The target is plastocyanin from Burkholderiaceae: MSWHAANLRRRGGPRIGPAWLAGALLASVCFAATVDASASPRTYVVSIEGMRFDPPRLTVHRGDKVVWTNRDPFPHTVSASSHAFDSRSIAANASWTHVVRRSGSYPYLCRFHPTMQGTLTVQ

The starting binder is a nanobody, numbered sequentially along its chain: QLQLVESGGGLVQAGGSMRLSCAASGSVAGYEVGWHRQAPGKQRELVAAIYKGHTYYDDSVKGRFTISRDNTKNTVYLQMNSLKVEDTAVYYCARHSMSDDGDVYWGQGTQVTVSS

A model of the two together, with the target as the first chain:
């Protein structure tokens, strides 16, 4: 009986993971569900294509990573209006990774194309 | 300091054509150059852009507007055909800095007025 189930991306410490036994009542949520308040970090991808951010609105949690991947032949930026983050120029076919650290709502835009807008919400 | 000077604007009847020019005091080769417009009471919007042989057009102008570049004259053009009253705006040329600061150089703008 193997639990491979979707390994949490971040574990709540090394004491998770003893081999369980037989208990067939294994609602997959129940045994892994003593999740502490900090879930394992996730990685999200925002595509930049056609002068748009996709998804244009994204909600993540503190500690997560967000990767903006530029699929346009034009350079773009990911620049928060609050100045909380600024990728600088992201060249065609390049990516920029941001690790979110503080809760909040972060409207952002491309400084080269100010009508390209998105919102990153960090919980 | 890079300077951009737009010209070619004026008054034109709906259905007509007009060509805007953006003369740069430095190179436009290898840079993104865009045409933006701002109508009264509206935000400035990207109309068309050119970069390394790639072009972009806003949906409102596709098939009617054409951006082109002459690197030997450091000039970017916007050919505007089948003009509509809603194309009335101040048109601005912009060139992106090559620096990681992401600076954009703007021209002073040229007025385009489309009468019905």
């Amino acid at each position: 009986m193997s639990w491979h189930a979707a390994n949490l991306r971040r574990r709540g410490g090394p004491r998770i993971g003893p081999a369980w036994l037989a208990g067939a009542l294994l609602a997959s949520v129940c045994f892994a569900a003593t999740v502490d308040a900090s879930a394992s970090p996730r990685t999200y991808v925002v595509s930049i294509e056609g002068m748009r951010f996709d998804p244009p609105r994204l909600t993540v949690h503190r500690g997560d990573k967000v990767v903006w991947t530029n699929r346009d032949p034009f350079p773009h930026t990911v620049s928060a209006s609050s100045h909380a983050f600024d990728s600088r120029s992201i060249a065609a076919n390049a990516s920029w990774t941001h690790v979110v650290r503080r809760s909040g709502s972060y409207p952002y835009l491309c400084r080269f194309h100010p009508t390209m807008q998105g919102t990153l919400t960090v919980q | 300091q890079l300077q951009l000077v737009e010209s070619g604007g004026g008054l034109v009847q709906a259905g007509g054509s007009m060509r805007l020019s953006c003369a740069a005091s430095g190179s436009v080769a290898g840079y993104e150059v865009g045409w933006h417009r701002q109508a009264p009471g509206k935000q400035r919007e990207l109309v068309a852009a050119i970069y390394k042989g790639h072009t972009y057009y806003d949906d409102s102008v596709k098939g009617r507007f054409t951006i082109s570049r002459d690197n030997t004259k450091n000039t970017v053009y916007l050919q505007m055909n089948s003009l509509k009253v809603e194309d009335t705006a101040v048109y601005y040329c912009a060139r992106h800095s090559m620096s990681d600061d992401g600076d954009v150089y703007w021209g002073q703008g040229t007025q385009v007025t489309v009468s019905s």

All structures and binding changes described here come from computational prediction, and none has been measured.

How should the H96V mutant rank against the starting design in binding the target? Far above it, by prediction, so it becomes the current lead. Position 96 lies in the binder's CDR3, where both histidine and valine rest against the target's F112. A compact, nonpolar side chain plausibly suits that phenyl ring better than a polar imidazole, which is costly to shield from water. Elsewhere, binder M98 gains a contact with target P75, while framework residue L46 loses one with target H113.

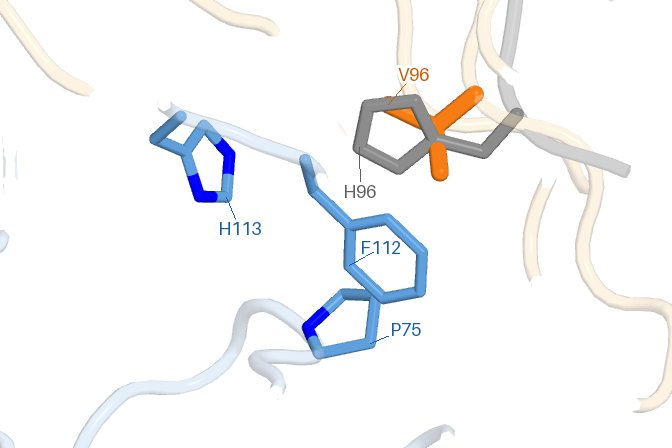
H96V is shown with the old side chain in gray, the new one in orange, and target residues P75, F112 and H113 in blue. In every panel, a dashed line is a polar contact in that particular model; some don't hold up in repeat predictions, and the text doesn't count them.

Is E32H, in the binder's CDR1, worth making? Probably not: binding is predicted to fall sharply, and the lead keeps E32. The glutamate lies against target F74 and H113 and forms a hydrogen bond with H113. Histidine does all of this too, so the contacts do not explain the loss. One possibility is that a negatively charged carboxylate makes a better partner for H113 than another imidazole does.

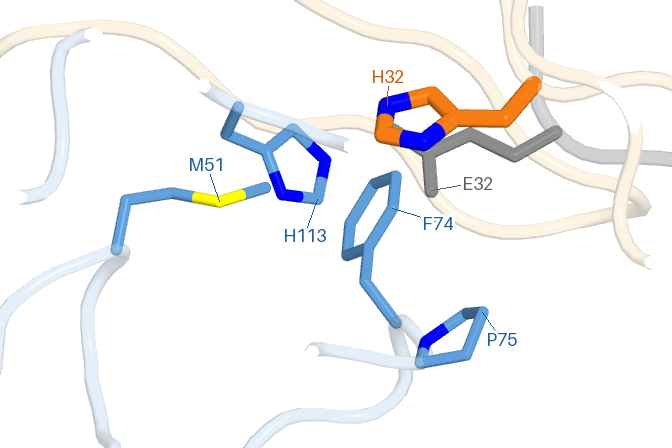
E32H is shown with target residues M51, F74, P75 and H113.

Is binding preserved, improved or reduced following M98H? Improved, according to the prediction, and the current lead now carries H96V+M98H. In this CDR3 position methionine touches target P75. Histidine keeps that contact, reaches target F112 and adds a backbone hydrogen bond with target S89, suggesting that a flat ring fits here better than a flexible chain.

Other shifts may contribute. Binder Y56 now meets target G50, and binder D100 gains contact with target R88 and a backbone hydrogen bond with R111, although binder D101 gives up a salt bridge to R88.

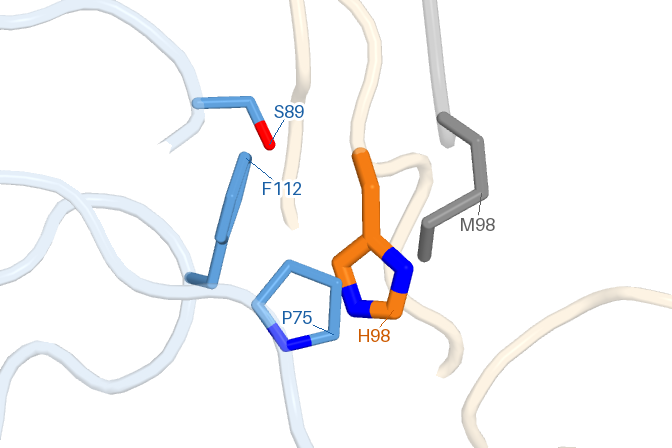
M98H is shown with target residues P75, S89 and F112.

Where should S99D rank against the current lead? Level with it in predicted binding, so it is not carried forward. This CDR3 serine only grazes target F112, and aspartate does the same. The added negative charge finds no partner on the target.

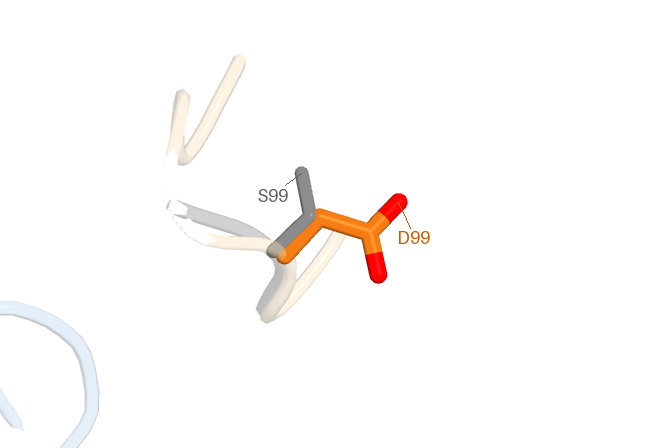
S99D is shown, with no target residue close enough to draw.

Would E32V be worth adopting? Probably not, since weaker binding is predicted, and the glutamate stays. Valine still touches target F74 and H113 and also reaches P75, but its side chain cannot hydrogen-bond to H113. Binder H98 loses its contacts with target P75, S89 and F112, while binder D101 recovers its salt bridge to target R88. Extra nonpolar contact at position 32 apparently does not make up for what is lost.

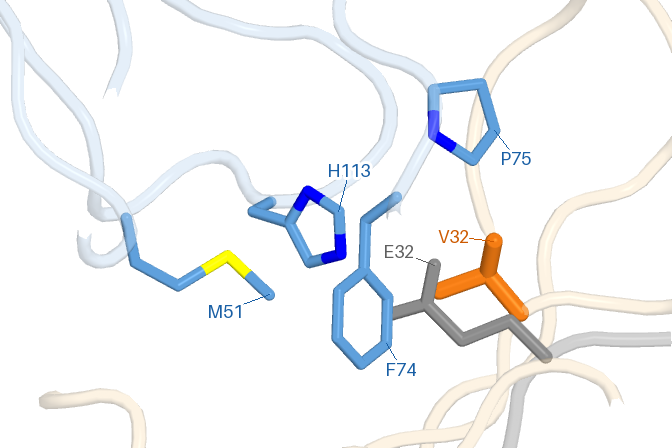
E32V is shown with target residues M51, F74, P75 and H113.

Does A49Y preserve, improve or reduce binding? It is predicted to preserve it, leaving the lead unchanged. The small CDR2 alanine touches only target F74, whereas tyrosine extends to M51 and H113 as well. Binder H36 and L46 gain contacts with target T115 and H113 respectively, and binder Y56 hydrogen-bonds to the backbone of target G50. The bond between binder H98 and target S89 disappears. A broader interface need not be a better one.

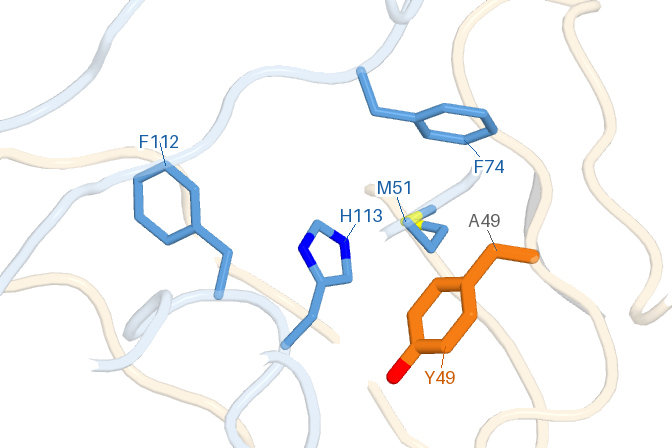
A49Y is shown with target residues M51, F74, F112 and H113.

How should A49F rank against the current lead? Far below it in predicted binding, so alanine remains. Phenylalanine keeps the contact with target F74 and adds M51, while binder H98 loses its bond to target S89. Neither bulk nor that lost bond explains the drop alone, because the tyrosine mutant shares both. Perhaps a large ring here carries a cost that tyrosine, with its hydroxyl and the additional contacts that accompany it, can offset.

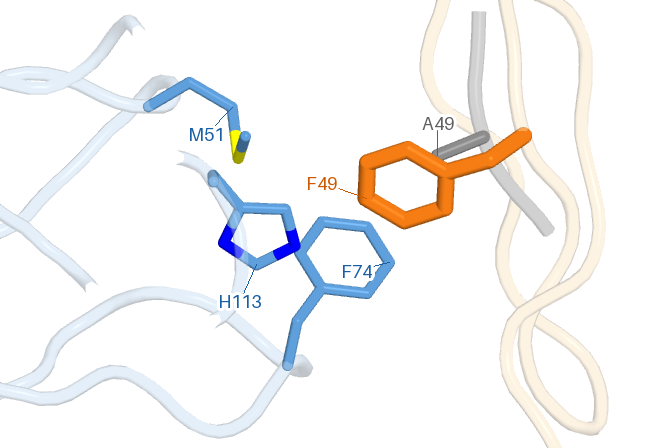
A49F is shown with target residues M51, F74 and H113.

Is there anything to gain from D100L? Not for binding: no change is expected, and the substitution is set aside. In CDR3, aspartate lies against target R88 and makes a backbone hydrogen bond with R111. Leucine only brushes these arginines, and the bond from binder H98 to target S89 also goes. An acid beside arginines looks valuable, yet this one seems dispensable.

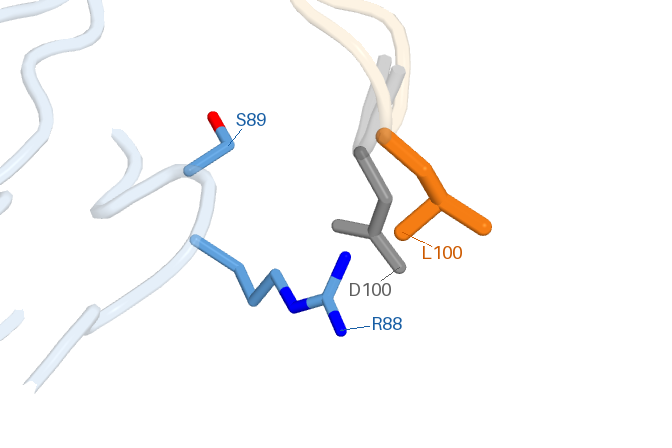
D100L is shown with target residues R88 and S89.

After S99Q, is binding preserved, improved or reduced? Preserved, in the model, and the lead keeps serine. Glutamine is longer and can both donate and accept hydrogen bonds, but it makes the same glancing contact with target F112. Its extra reach goes unused.

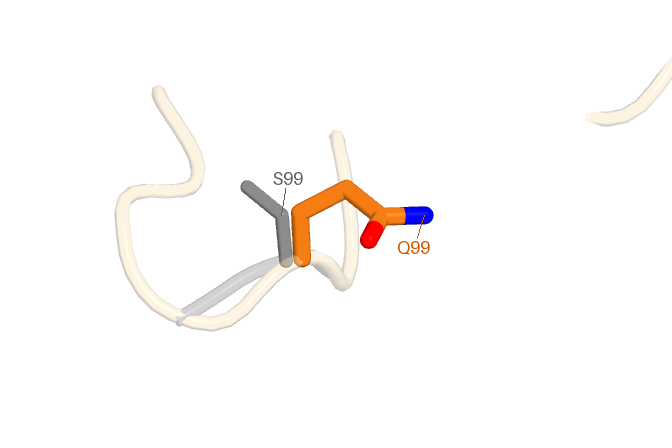
S99Q is shown, with no target residue near enough to appear.

Where does E32P belong relative to the current lead? Far below it, the prediction says, and it is discarded. Proline touches target P75 but gives up glutamate's contacts with F74 and H113, including the hydrogen bond. Binder L46 picks up target H113, but binder Y56 loses target G50, and binder H98 loses target P75 and S89.

Proline's constrained backbone may add to the damage. Still, histidine, valine and proline all remove the carboxylate and all lower predicted binding, which points to that group as the important feature.

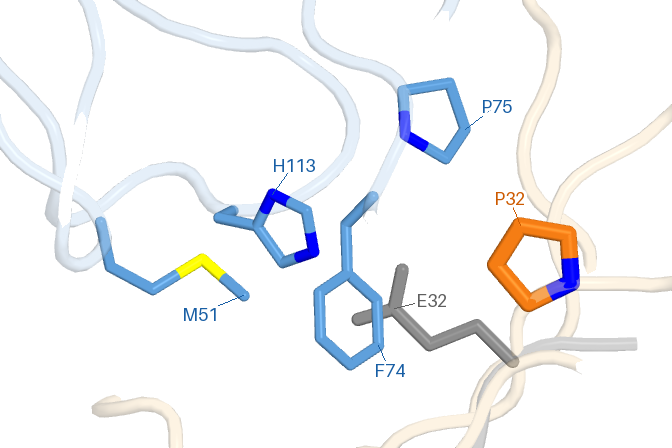
E32P is shown with target residues M51, F74, P75 and H113.

Would S99I pay off? Not in binding, which is expected to stay about the same, so the lead stands. A hydrophobic side chain might seem a natural match for target F112, which serine skims, but isoleucine makes no lasting contact with the target. Binder H98 loses its bond to target S89 and binder D100 its contact with target R88, at no evident cost.

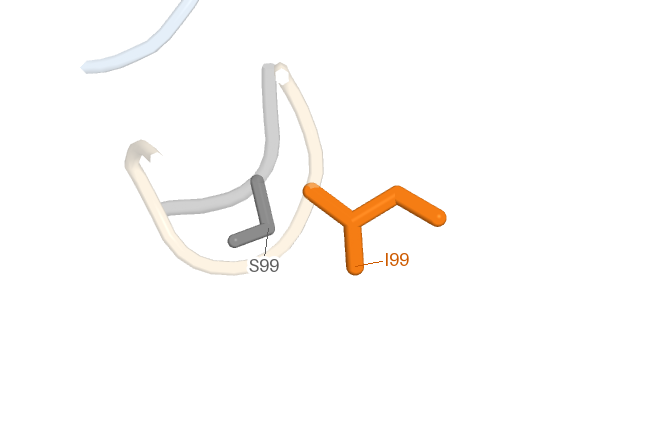
S99I is shown, with no target residue within drawing range.

Is binding preserved, improved or reduced by D100K? It is computed to be preserved, and aspartate is retained. Lysine puts a positive charge near the positive R88 of the target, and the backbone bond with target R111 is lost, as is the bond from binder H98 to target S89. That even a charge reversal is tolerated suggests an exposed site, where water screens charges and long side chains can move apart.

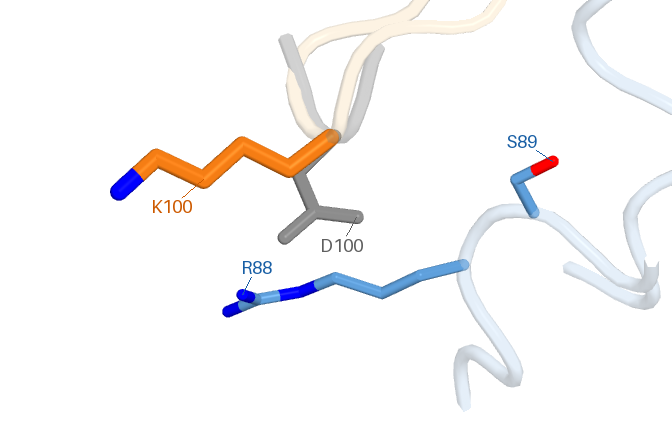
D100K is shown with target residues R88 and S89.

How should G102I rank beside the current lead? About level in modelled binding, so it is not kept. This CDR3 glycine has only fleeting contact with target R111 and F112, and isoleucine has no consistent contact. Binder W106 gains target P114, while binder H98 and D100 lose their backbone bonds with target S89 and R111. The loop seems able to adjust to a branched side chain without profiting from it.

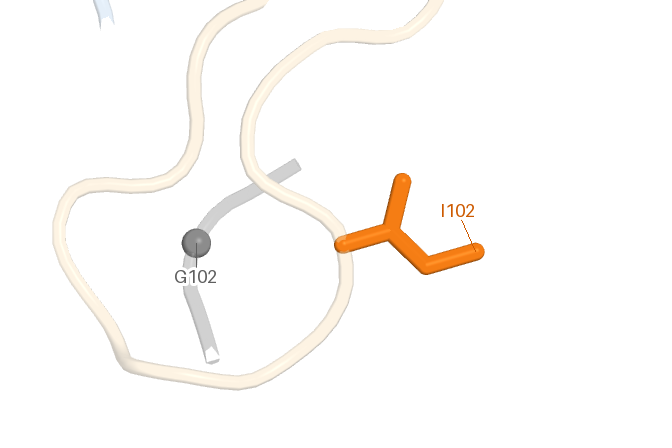
G102I is shown with the old binder laid onto the new pose and no target residue close enough to draw.

Is H54Y worth a place in the binder? Not on binding grounds, as no change is predicted, and histidine stays. In CDR2, histidine rests against target P73, and tyrosine spans both P73 and F74. Aromatic rings generally pair well with proline and phenylalanine, but several binder residues already touch F74, so further coverage may add little.

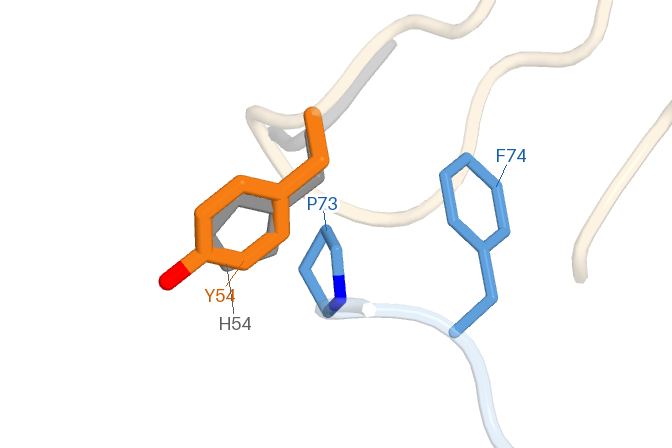
H54Y is shown with target residues P73 and F74.

Does D100S leave binding preserved, improved or reduced? Preserved, by prediction, with no change of lead. The short, neutral serine has only faint contact with target R88 and R111 and lacks aspartate's backbone bond with R111. Elsewhere, binder D59 forms a salt bridge with target R52. These changes may cancel, or each may matter little.

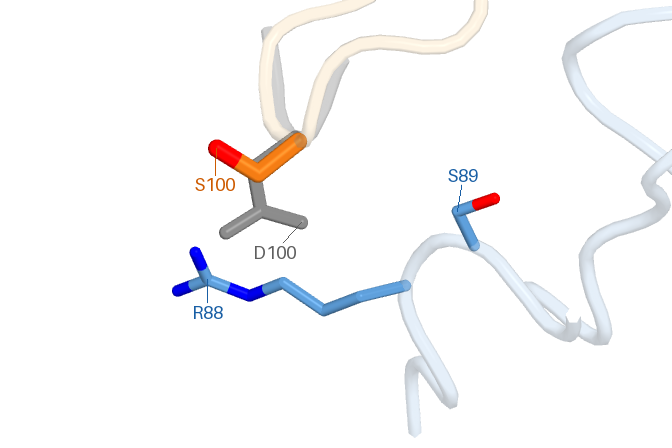
D100S is shown with target residues R88 and S89.

What rank should D100N take against the current lead? An equal one in predicted binding, so the lead holds. Asparagine has nearly the shape of aspartate without the charge, and it keeps both the contact with target R88 and the backbone bond with R111. This is the cleanest sign that the charge at position 100 contributes little.

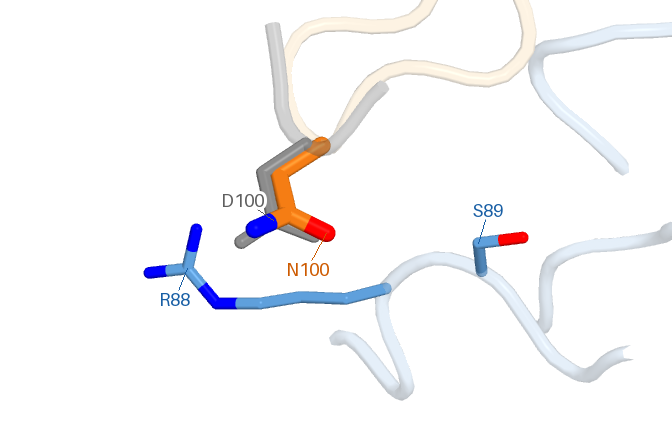
D100N is shown with target residues R88 and S89.

Is S99G worth taking up? Not for binding, where no difference is expected, and it is left out. Glycine removes the side chain and loosens the backbone, yet the marginal contact with target F112 remains, and binder W106 gains a contact with target P114. As with the other substitutions at 99, the side chain appears to do little at the interface.

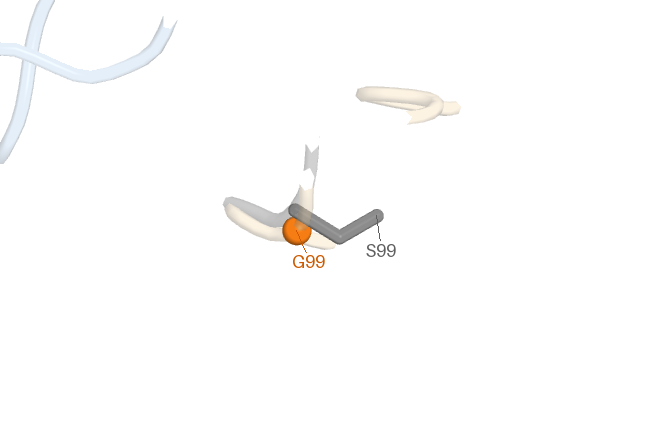
S99G is shown, with no target residue close enough to include.

Following H54N, is binding preserved, improved or reduced? The model has it preserved, and the lead keeps H54. Asparagine maintains the contact with target P73 and adds F74, while binder H98 loses its bond to target S89. Since a small amide does as well as histidine or tyrosine, position 54 does not seem to need a ring.

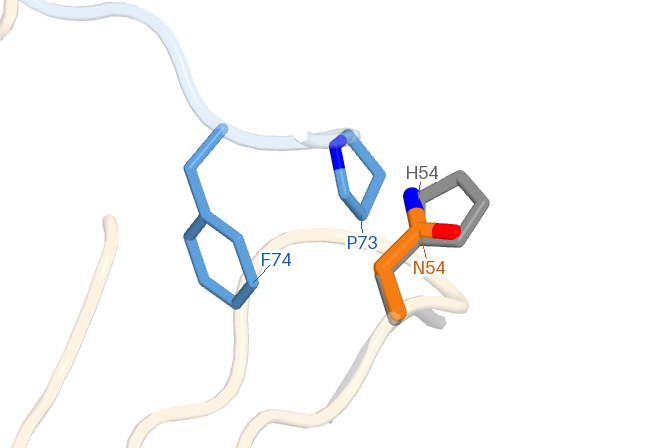
H54N is shown with target residues P73 and F74.

How does T55L rank against the current lead? Level in computed binding, so it is not adopted. Threonine at this CDR2 position hardly reaches target F74, and leucine does no more. Added hydrophobicity probably brings little when the side chain is not buried against the target.

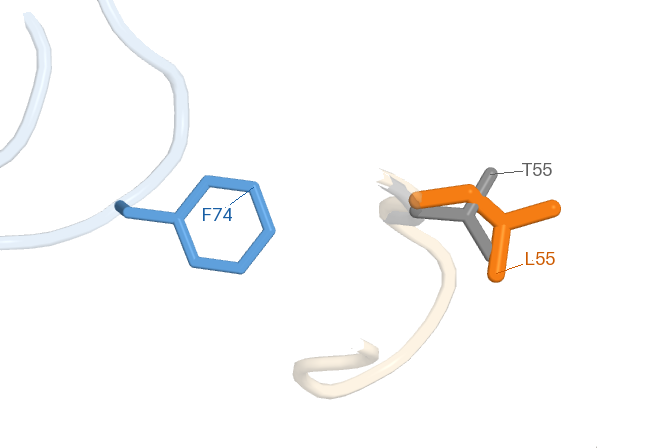
T55L is shown with target residue F74.

The best design overall is H96V+M98H, which has a confidently modelled interface and is predicted to bind far better than the starting nanobody: QLQLVESGGGLVQAGGSMRLSCAASGSVAGYEVGWHRQAPGKQRELVAAIYKGHTYYDDSVKGRFTISRDNTKNTVYLQMNSLKVEDTAVYYCARVSHSDDGDVYWGQGTQVTVSS

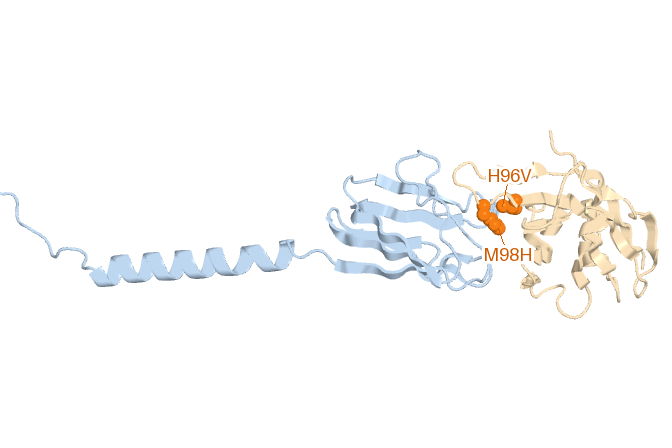
The final complex is shown with the target in pale blue, the binder in pale orange, and the side chains changed by H96V+M98H as orange spheres.

The predictions favor a binder that covers the target's largely nonpolar loop surface around M51, P73, F74, P75 and F112 while offering H113 a polar partner. In the binder's CDR3, they favor a compact, hydrophobic valine at 96 against target F112, and a histidine at 98 spanning target P75 and F112. That histidine's backbone bond with target S89 is often lost without a predicted penalty. In CDR1, they favor glutamate at 32, lying against target F74 and hydrogen-bonded to H113. Binder L46, Y51, Y56 and V104 supply further hydrophobic and aromatic contact, though no mutant tests them.

The substitutions to avoid, by these predictions, are histidine, valine or proline at binder position 32 and phenylalanine at 49, where alanine suffices and tyrosine is tolerated. Binder positions 54, 55, 99, 100 and 102 accept every replacement tried without a predicted gain, so adding bulk or changing charge there appears to offer little.